The binding site on this bacterial HEPN domain-containing protein posed a mixed chemical problem. Aromatic and aliphatic side chains lay among charged and polar ones, spread over helices, loops and both ends of the chain. An antibody Fv had to cover the greasy parts without leaving buried polar groups short of partners. All structures and binding changes described here came from computational predictions for each variant, not from measurements.

Target sequence: MTARKLNWNRWMQDGDQFLKGATPKGVKSILGNTVRYNLLSMSLEGYIMAILDYHHNMPQNHTYSDLIYGLEEVMPIDETLKTRILKYENIQSICSLEKYHRSEPTDEDLVDLFGAIQEISKMAHETCIASI

Starting Fv: VH: QITLKESGPTLVKPTQTLTLTCTFSGFSMSDENVVVSWIRQPPGKALEWLASISNADFKGNNPSLKSRLTVTKDTSKNQVVLTMTNMDPVDTATYYCARTQKVDEPGEDDAIWGQGTLVTVSS VL: DIQMTQSPSSLSTSVGDRVTITCRASQDIFNKLAWYQQKPGKAPKLLIYAASKLYSGVASRFSGSGSGTDFTFTISSLQPEDVATYFCQQYLRPPVTFGQGTKLEIK

Co-folded model of the target and the binder:
Amino acid sequence: MTARKLNWNRWMQDGDQFLKGATPKGVKSILGNTVRYNLLSMSLEGYIMAILDYHHNMPQNHTYSDLIYGLEEVMPIDETLKTRILKYENIQSICSLEKYHRSEPTDEDLVDLFGAIQEISKMAHETCIASI
Amino acid sequence: QITLKESGPTLVKPTQTLTLTCTFSGFSMSDENVVVSWIRQPPGKALEWLASISNADFKGNNPSLKSRLTVTKDTSKNQVVLTMTNMDPVDTATYYCARTQKVDEPGEDDAIWGQGTLVTVSS
Amino acid sequence: DIQMTQSPSSLSTSVGDRVTITCRASQDIFNKLAWYQQKPGKAPKLLIYAASKLYSGVASRFSGSGSGTDFTFTISSLQPEDVATYFCQQYLRPPVTFGQGTKLEIK
């Protein structure tokens, strides 16, 4: 084996597939907002992992923070974009020791997160074509 | 023993469409992590990236030429095709295809260029 | 677009001399910089990638350094076969862009 095997195509395909699955259709989506949030999170992971696999900078954990900090080690990221993504890392919270509950993301949250992930998608697709 | 070879017309008139074919051996567009790129070099000037296509059909075009460029692949023929519309004398250059791969440690199979083909655009 | 500015544009020196060529990027490109050698009528050959890493099969007299925006390519002891044009390339993001080159000649 003369070269390291790369998985960026698979990560990229995952990013695209999960983003497509989270996209609202012309008819009102039947998916709940928690499911859409999870699909968006998997899409974000796919795109950033594609970039990090290209740059050989794989993180140990895949929280939004781990992914973003890994990305910052290999390329510039707009501070506004970073803030938008990290805003949604802990959208669910534990509010009481006697009772666990999670707030469901709003439609407005998901539109904003979807837009941020589209910007990451553009970065990933550009990275995978920029070559030596 | 990877090789790539550019083929197509060597003389094109202004406004015509240029079609160049990159025929390669030693690898396939069905292989994983393959990128084939088109790069040109006007005589005595810097290299300019034109377009790339991956085995997964991800494509990129130089934005300064975006509307003029189309890149496609034919996996069964081991070919990648560049089409460039509305040719002008400033497009006179040597055109290369290359197997390029997005790695931070390129191996012996990466960064392999064809010999290039000179395309002259004049009346 | 990220512009690559290279200097000098040409250089004439003697066999055995140390050669230094510089490349400046218009934006931070981290270490995503490559150096190429191109002889007349030939396709470019990759020498250095990731700013400082020697590509397989390349002679050890070639080296690179730098990060961010300022990069340096060095030939420690010029050999007759090193007569060529040398240029840098950024590969952080498209469009990938190249320096205009440094033509190296022997006196």
């Amino acid at each position: 084996m003369t070269a390291r095997k790369l998985n960026w195509n698979r990560w990229m395909q995952d990013g695209d597939q999960f983003l497509k699955g989270a996209t609202p259709k012309g008819v009102k989506s039947i998916l709940g907002n928690t499911v859409r949030y999870n699909l968006l999170s998997m899409s974000l992971e796919g795109y950033i992992m594609a970039i990090l696999d290209y740059h050989h900078n794989m993180p140990q954990n895949h929280t939004y923070s781990d992914l973003i900090y890994g990305l910052e080690e290999v390329m510039p990221i707009d501070e506004t974009l970073k803030t938008r993504i990290l805003k949604y890392e802990n959208i669910q919270s534990i509010c009481s020791l006697e009772k666990y509950h999670r707030s469901e993301p709003t439609d407005e949250d998901l539109v904003d997160l979807f837009g941020a992930i589209q910007e990451i998608s553009k970065m990933a697709h550009e990275t995978c074509i920029a070559s030596i | 023993q990877i090789t790539l070879k550019e083929s197509g017309p060597t003389l094109v008139k202004p406004t015509q469409t240029l079609t160049l074919t990159c025929t390669f051996s030693g690898f396939s567009m069905s292989d994983e992590n393959v990128v084939v790129s088109w790069i040109r070099q006007p005589p005595g000037k810097a290299l300019e990236w034109l377009a790339s296509i991956s085995n997964a059909d991800f494509k990129g075009n130089n934005p300064s030429l975006k509307s003029r460029l189309t890149v496609t692949k034919d996996t069964s023929k081991n070919q990648v095709v560049l089409t460039m519309t509305n040719m002008d004398p400033v497009d006179t250059a040597t055109y290369y295809c290359a197997r390029t791969q997005k790695v931070d440690e390129p191996g012996e199979d990466d960064a392999i260029w064809g010999q290039g083909t000179l395309v002259t655009v004049s009346s | 677009d990220i512009q690559m500015t290279q200097s000098p544009s040409s250089l004439s020196t003697s066999v055995g001399d140390r050669v230094t060529i510089t490349c400046r990027a218009s934006q931070d490109i981290f270490n995503k910089l490559a150096w190429y050698q191109q002889k007349p009528g030939k396709a470019p050959k990759l020498l250095i990638y990731a700013a400082s890493k020697l590509y397989s099969g390349v002679a050890s007299r070639f080296s690179g350094s730098g990060s961010g925006t300022d990069f340096t390519f060095t030939i420690s002891s010029l050999q007759p076969e090193d007569v060529a044009t040398y240029f840098c390339q950024q590969y952080l993001r498209p469009p990938v862009t190249f320096g205009q080159g440094t033509k190296l000649e022997i006196k």

Numbering runs sequentially along each chain. Binder residues are marked VH or VL, and unmarked residues belong to the target. Each mutant was built on and compared with the incumbent, the best design up to that point.

## Mutant 1: VH Val103→Thr

With VH Val103→Thr applied in CDR-H3, predicted binding was reduced. The valine had only grazed target Tyr54 and Ile132. Threonine keeps a similar shape but replaces a methyl with a hydroxyl. The mutant could not be placed reliably on the target, so no contact explained the loss.

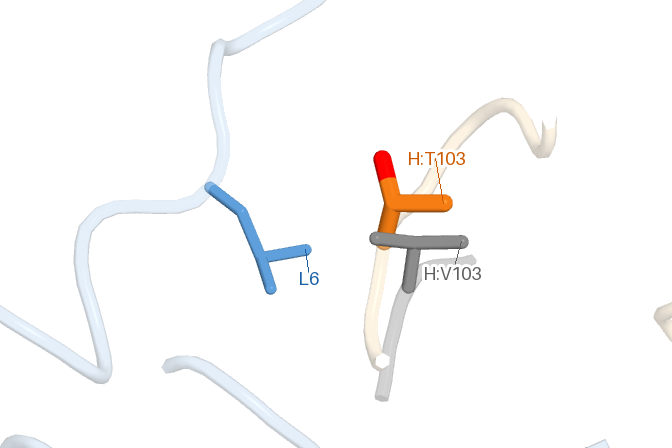
VH Val103→Thr near target Leu6, with the old binder laid onto the new pose, the old side chain gray, the new one orange and the target blue. Each close-up shows one of several predicted models, with close polar atoms joined by dashes; only those that persist from model to model count as bonds in the text.

## Mutant 2: VH Val103→Lys and VH Gly107→Gln

In the computational screen, VH Val103→Lys with VH Gly107→Gln was predicted to weaken binding. The valine had lightly touched the target, while the glycine had made no lasting contact. Added charge or lost glycine flexibility might have disturbed CDR-H3, but the pose was too uncertain to tell.

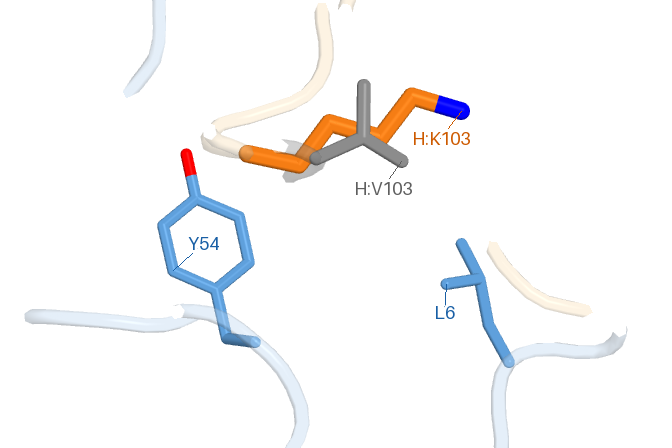
VH Val103→Lys with target Leu6 and Tyr54.

## Mutant 3: VH Gln101→Phe and VL Ala34→Ile

In terms of predicted binding, VH Gln101→Phe with VL Ala34→Ile was a step backward. Both original residues, in CDR-H3 and CDR-L1 respectively, had brushed target Ile132, and the glutamine also reached Leu6 and Ser131. Larger side chains may have crowded the target's C-terminus, although no dependable pose was available to show it.

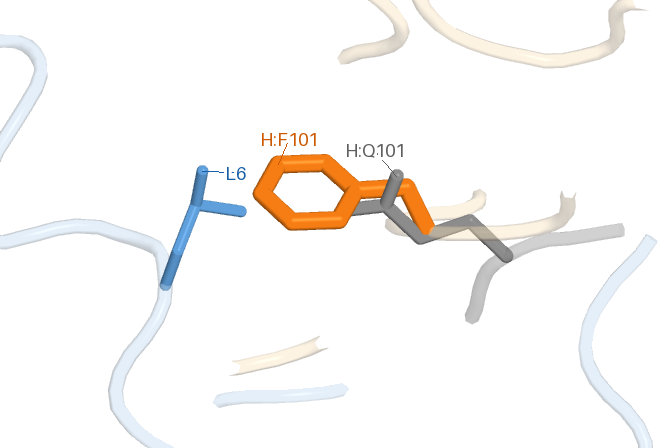
VH Gln101→Phe with target Leu6.

## Mutant 4: VL Pro94→Val

The VL Pro94→Val mutant's modelled affinity was higher than the starting design's, and it became the incumbent. The CDR-L3 proline had rested against target Glu126. Valine kept that contact, reached Ile129 and Ala130, and formed a hydrogen bond with Glu126, backbone to backbone. Proline lacks an amide hydrogen, so a free backbone NH combined with a compact nonpolar side chain plausibly explained the gain. Nearby, VL Leu92 gained a backbone hydrogen bond to Thr127, and VL Arg93 settled against Glu126.

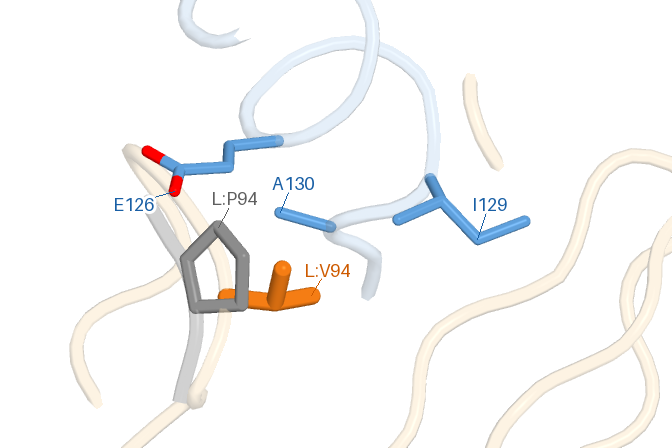
VL Pro94→Val with target Glu126, Ile129 and Ala130.

## Mutant 5: VH Asn33→Phe

Following VH Asn33→Phe in CDR-H1, the complex was predicted to be less stable. Asparagine had lain against target Leu6, whereas the ring met Trp8 and Asn9. VH Lys102 gained contact with Thr127, but VL Phe30 lost Pro76, and VL Leu92 lost both Met75 and its bond to Thr127. The ring may have been accommodated at the expense of VL.

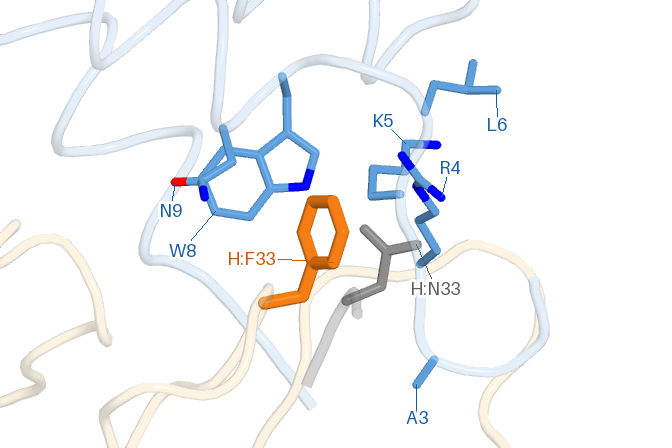
VH Asn33→Phe with target residues including Leu6, Trp8 and Asn9.

## Mutant 6: VH Asn33→Ile

The computed effect of VH Asn33→Ile was improved target engagement, and the edit was carried forward. Isoleucine exchanged the Leu6 contact for Asn7 and Trp8. VH Thr100 lost its hold on Ser131 and Ile132, but the VL contacts survived. Since phenylalanine had also reached Trp8, hydrophobicity alone seemed insufficient, and the smaller, branched shape probably fitted better.

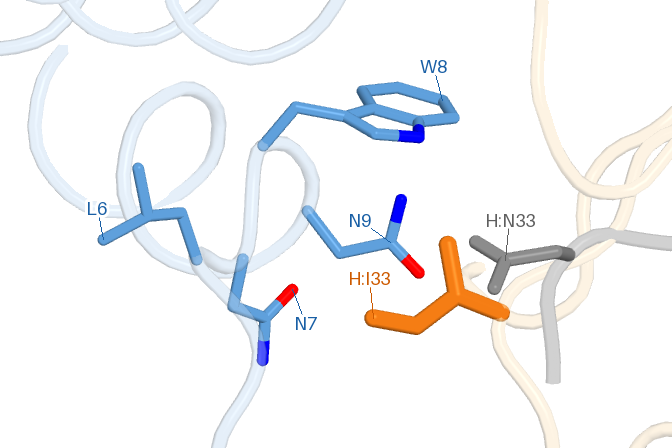
VH Asn33→Ile with target Leu6, Asn7, Trp8 and Asn9.

## Mutant 7: VL Phe30→Trp

With VL Phe30→Trp applied in CDR-L1, binding was expected to fall. Phenylalanine had covered target Glu73, Val74 and Met75, while tryptophan covered Val74, Met75 and Pro76. VH Thr100 also regained Ile132. The larger ring moved the contact patch without extending it, which did not clearly explain the decline.

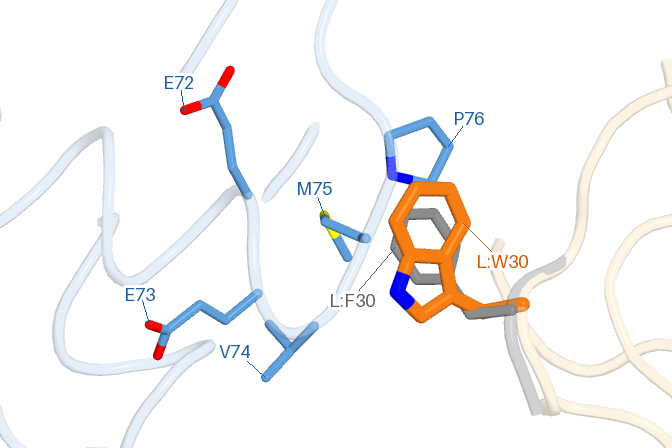
VL Phe30→Trp with target Glu72 through Pro76.

## Mutant 8: VH Ala56→Val

The screen predicted that VH Ala56→Val in CDR-H2 would weaken binding. Both side chains touched target Asn9. Elsewhere, VH Thr100 recovered Ser131 and Ile132, but VH Ile33 lost Asn7 and VL Leu92 lost Met75. The extra bulk perhaps nudged the interface, though these mixed changes gave no firm cause.

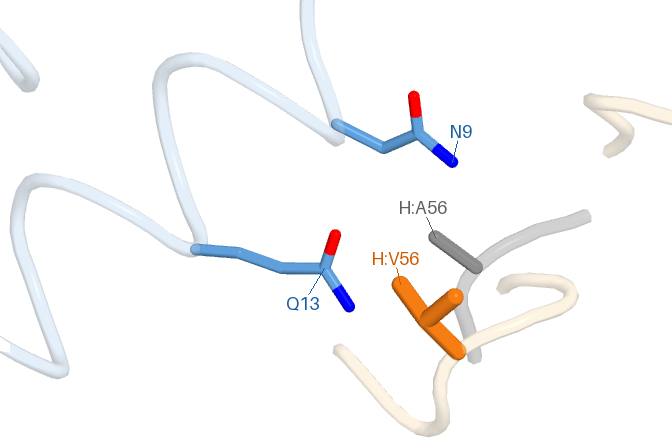
VH Ala56→Val with target Asn9 and Gln13.

## Mutant 9: VH Phe58→Trp

For predicted binding, VH Phe58→Trp was a step back from the incumbent. This CDR-H2 ring had lain across target Trp8, Asn9, Met12, Gln13 and His125. Tryptophan retained them all and added a hydrogen bond to Asp16, but VH Ser54 lost Trp8 and VH Ala56 lost Asn9. A new hydrogen bond must compete with water, and this one may not have repaid the disturbance to neighboring residues.

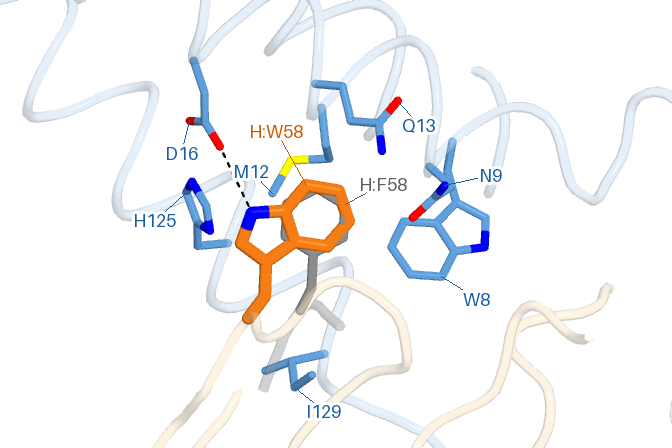
VH Phe58→Trp with target residues including Trp8, Met12, Asp16 and His125.

## Mutant 10: VL Leu92→Asn

The VL Leu92→Asn mutant's computed affinity was lower than the incumbent's. The CDR-L3 leucine had nestled against target Met75 and Pro76 and made a backbone hydrogen bond to Thr127. Asparagine merely skimmed His55 and Ala130, and the binder shifted on the target. A polar amide was probably a poor match for the nonpolar methionine and proline surface.

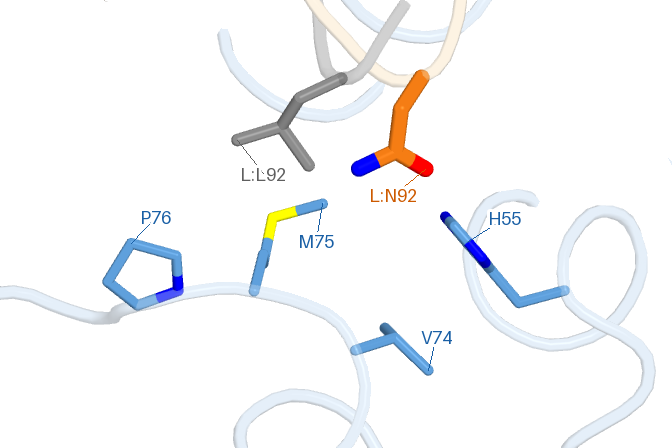
VL Leu92→Asn with target His55, Val74, Met75 and Pro76.

## Mutant 11: VH Val35→Ile and VH Val103→Thr

The joint effect of VH Val35→Ile and VH Val103→Thr was better predicted engagement, and both edits entered the incumbent. In CDR-H1, isoleucine kept valine's contact with target Ile129 and added Tyr54. In CDR-H3, threonine gave up Tyr54 and only brushed His56. VH Thr100 gained a hydrogen bond to Ser131, and VH Lys102 gained one to the Tyr54 backbone.

The longer isoleucine may have taken over the packing of Tyr54. However, it was never tested alone, and the threonine's earlier setback came in a different background, so the credit belonged to the pair.

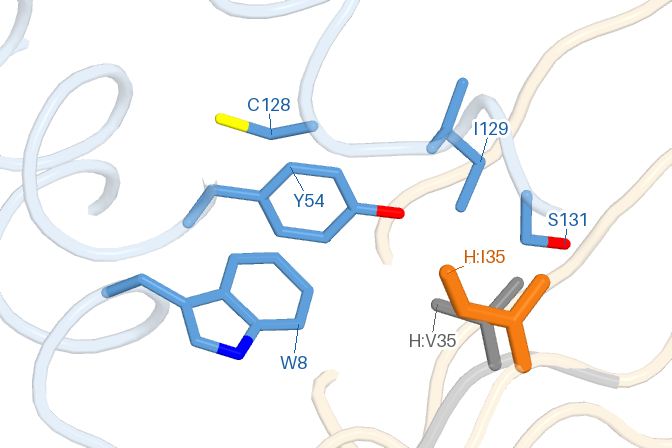
VH Val35→Ile with target Trp8, Tyr54, Cys128, Ile129 and Ser131.

## Mutant 12: VH Asp109→Arg

Following VH Asp109→Arg, the modelled complex was far less stable. The CDR-H3 aspartate had made only glancing contact with target His56 and Ile132, and arginine found no steady partner. VH Lys102 lost its bond to the Tyr54 backbone, and VH Ala111 lost Ile132. A longer side chain of opposite charge may therefore have acted indirectly, by unsettling the loop.

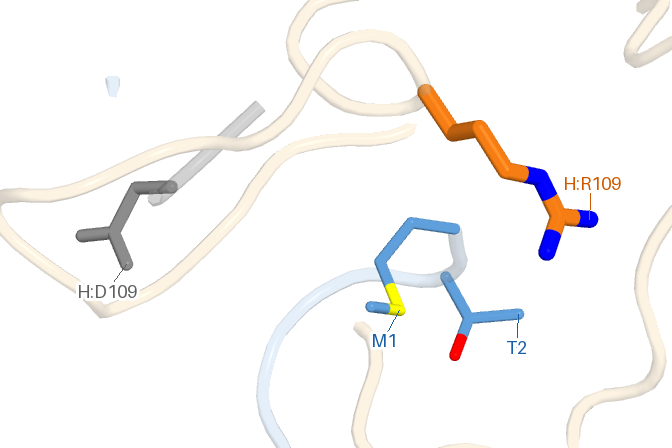
VH Asp109→Arg with target Met1 and Thr2, the old binder laid onto the new pose.

## Mutant 13: VH Asp104→Asn and VL Asp28→Asn

With VH Asp104→Asn and VL Asp28→Asn applied, predicted binding was roughly maintained, and the incumbent stayed. In CDR-H3, a salt bridge to target Arg4 gave way to faint contacts with Arg4, Lys5, Leu6 and His56. The CDR-L1 position grazed Pro76 before and after. The salt bridge apparently contributed little, unless the two edits offset each other.

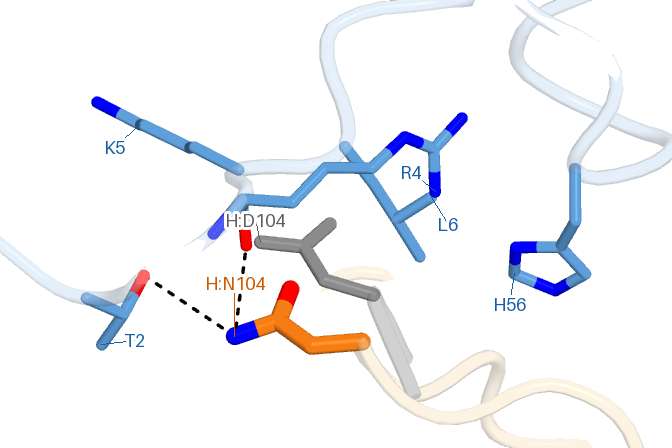
VH Asp104→Asn with target Thr2, Arg4, Lys5, Leu6 and His56.

## Mutant 14: VH Glu32→Met and VL Val94→Tyr

In the screen, VH Glu32→Met with VL Val94→Tyr was predicted to weaken binding greatly. Neither residue at the CDR-H1 position held a steady target contact. In CDR-L3, tyrosine still touched target Glu126 but lost the backbone hydrogen bond and the packing against Ile129 and Ala130. An oversized ring was a plausible cause, although the VH edit could not be excluded.

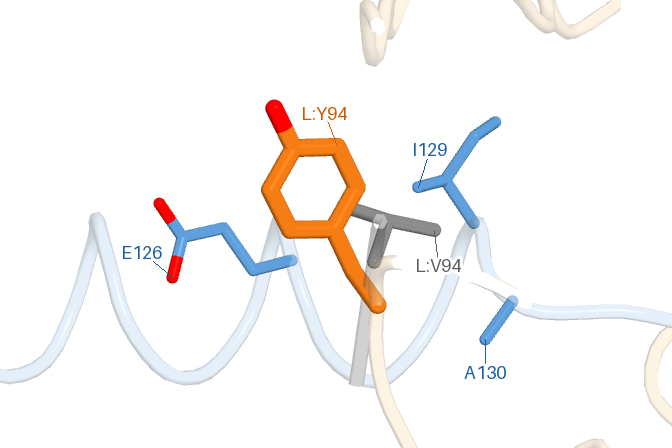
VL Val94→Tyr with target Glu126, Ile129 and Ala130.

## Mutant 15: VL Arg93→Tyr and VL Val96→Glu

In terms of computed binding, VL Arg93→Tyr with VL Val96→Glu was a large step backward. The arginine had leaned on target Glu126 and Thr127, and the valine on Ala130. No trustworthy pose emerged for the mutant. Making CDR-L3 more negative near Glu126, or burying a carboxylate against Ala130, could each have been costly.

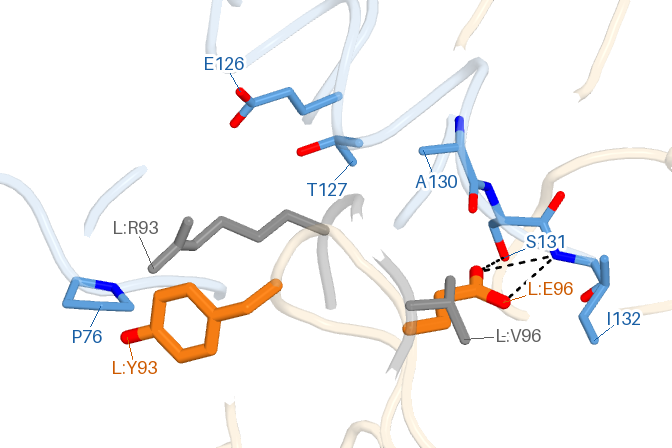
VL Arg93→Tyr and VL Val96→Glu with target residues including Glu126, Thr127 and Ala130.

## Mutant 16: VH Ser54→Leu

The VH Ser54→Leu mutant's predicted affinity was about the same as the incumbent's, and the edit was not kept. The CDR-H2 serine had scarcely reached target Asn9 and Ile129, whereas leucine sat against Trp8 and Asn9. VH Phe58 gained Trp8, Cys128 and Ile129, but it and VH Ala56 lost Asn9, and VH Ile33 lost Trp8. The gains and losses seemingly cancelled.

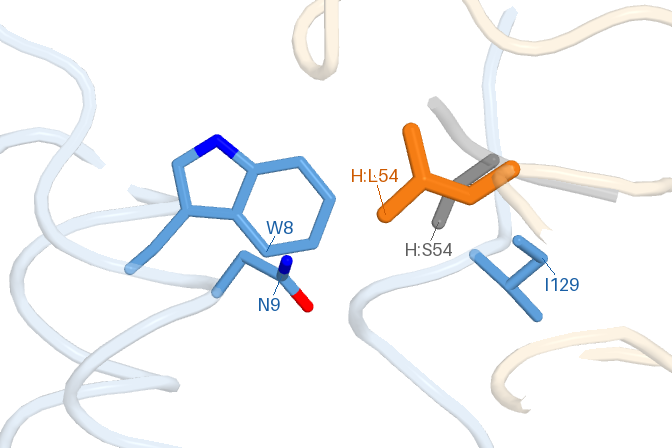
VH Ser54→Leu with target Trp8, Asn9 and Ile129.

## What the predictions favored

The best design was mutant 11, which carried VH Asn33→Ile, VH Val35→Ile, VH Val103→Thr and VL Pro94→Val. Its predicted binding was far better than the starting design's, and its interface was modelled with confidence.

Final Fv: VH: QITLKESGPTLVKPTQTLTLTCTFSGFSMSDEIVIVSWIRQPPGKALEWLASISNADFKGNNPSLKSRLTVTKDTSKNQVVLTMTNMDPVDTATYYCARTQKTDEPGEDDAIWGQGTLVTVSS VL: DIQMTQSPSSLSTSVGDRVTITCRASQDIFNKLAWYQQKPGKAPKLLIYAASKLYSGVASRFSGSGSGTDFTFTISSLQPEDVATYFCQQYLRVPVTFGQGTKLEIK

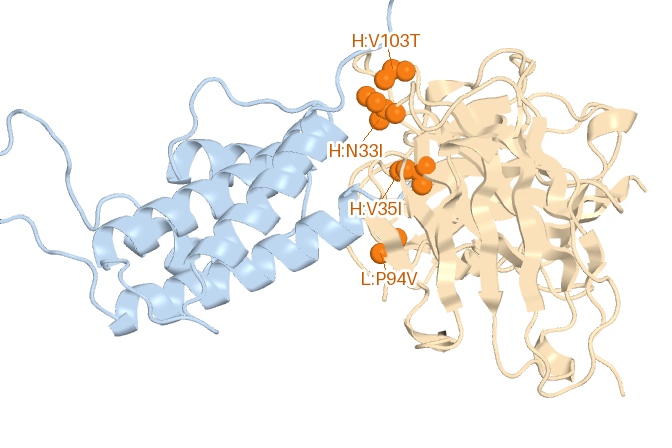
The whole final complex, with the target pale blue, the binder pale orange and the side chains that differ from the start as orange spheres.

The predictions favored moderately sized aliphatic side chains at the center of the interface. VL Val94 and VL Val96 covered the stretch around target Ala130, VL Leu92 met Met75 and Pro76, VH Ile33 lay against Leu6 and Trp8, and VH Ile35 bridged Tyr54 and Ile129. Phenylalanine was preferred to tryptophan at VH 58 and VL 30, and alanine to valine at VH 56.

The favored polar contacts largely involved the target's backbone. VL Val94 bonded to that of Glu126, VL Gln89 to that of Ser131, VH Thr100 to that of Ile132, and VH Lys102 to that of Tyr54. The salt bridge to Arg4 appeared less important.

The predictions argued against phenylalanine at VH 33, a polar amide at VL 92 and arginine in place of VH Asp109. Paired edits also cast suspicion on a bulky ring at VL 94 and on added negative charge in CDR-L3. Overall, they favored close nonpolar fit that preserved backbone hydrogen bonds over side chains that were simply larger.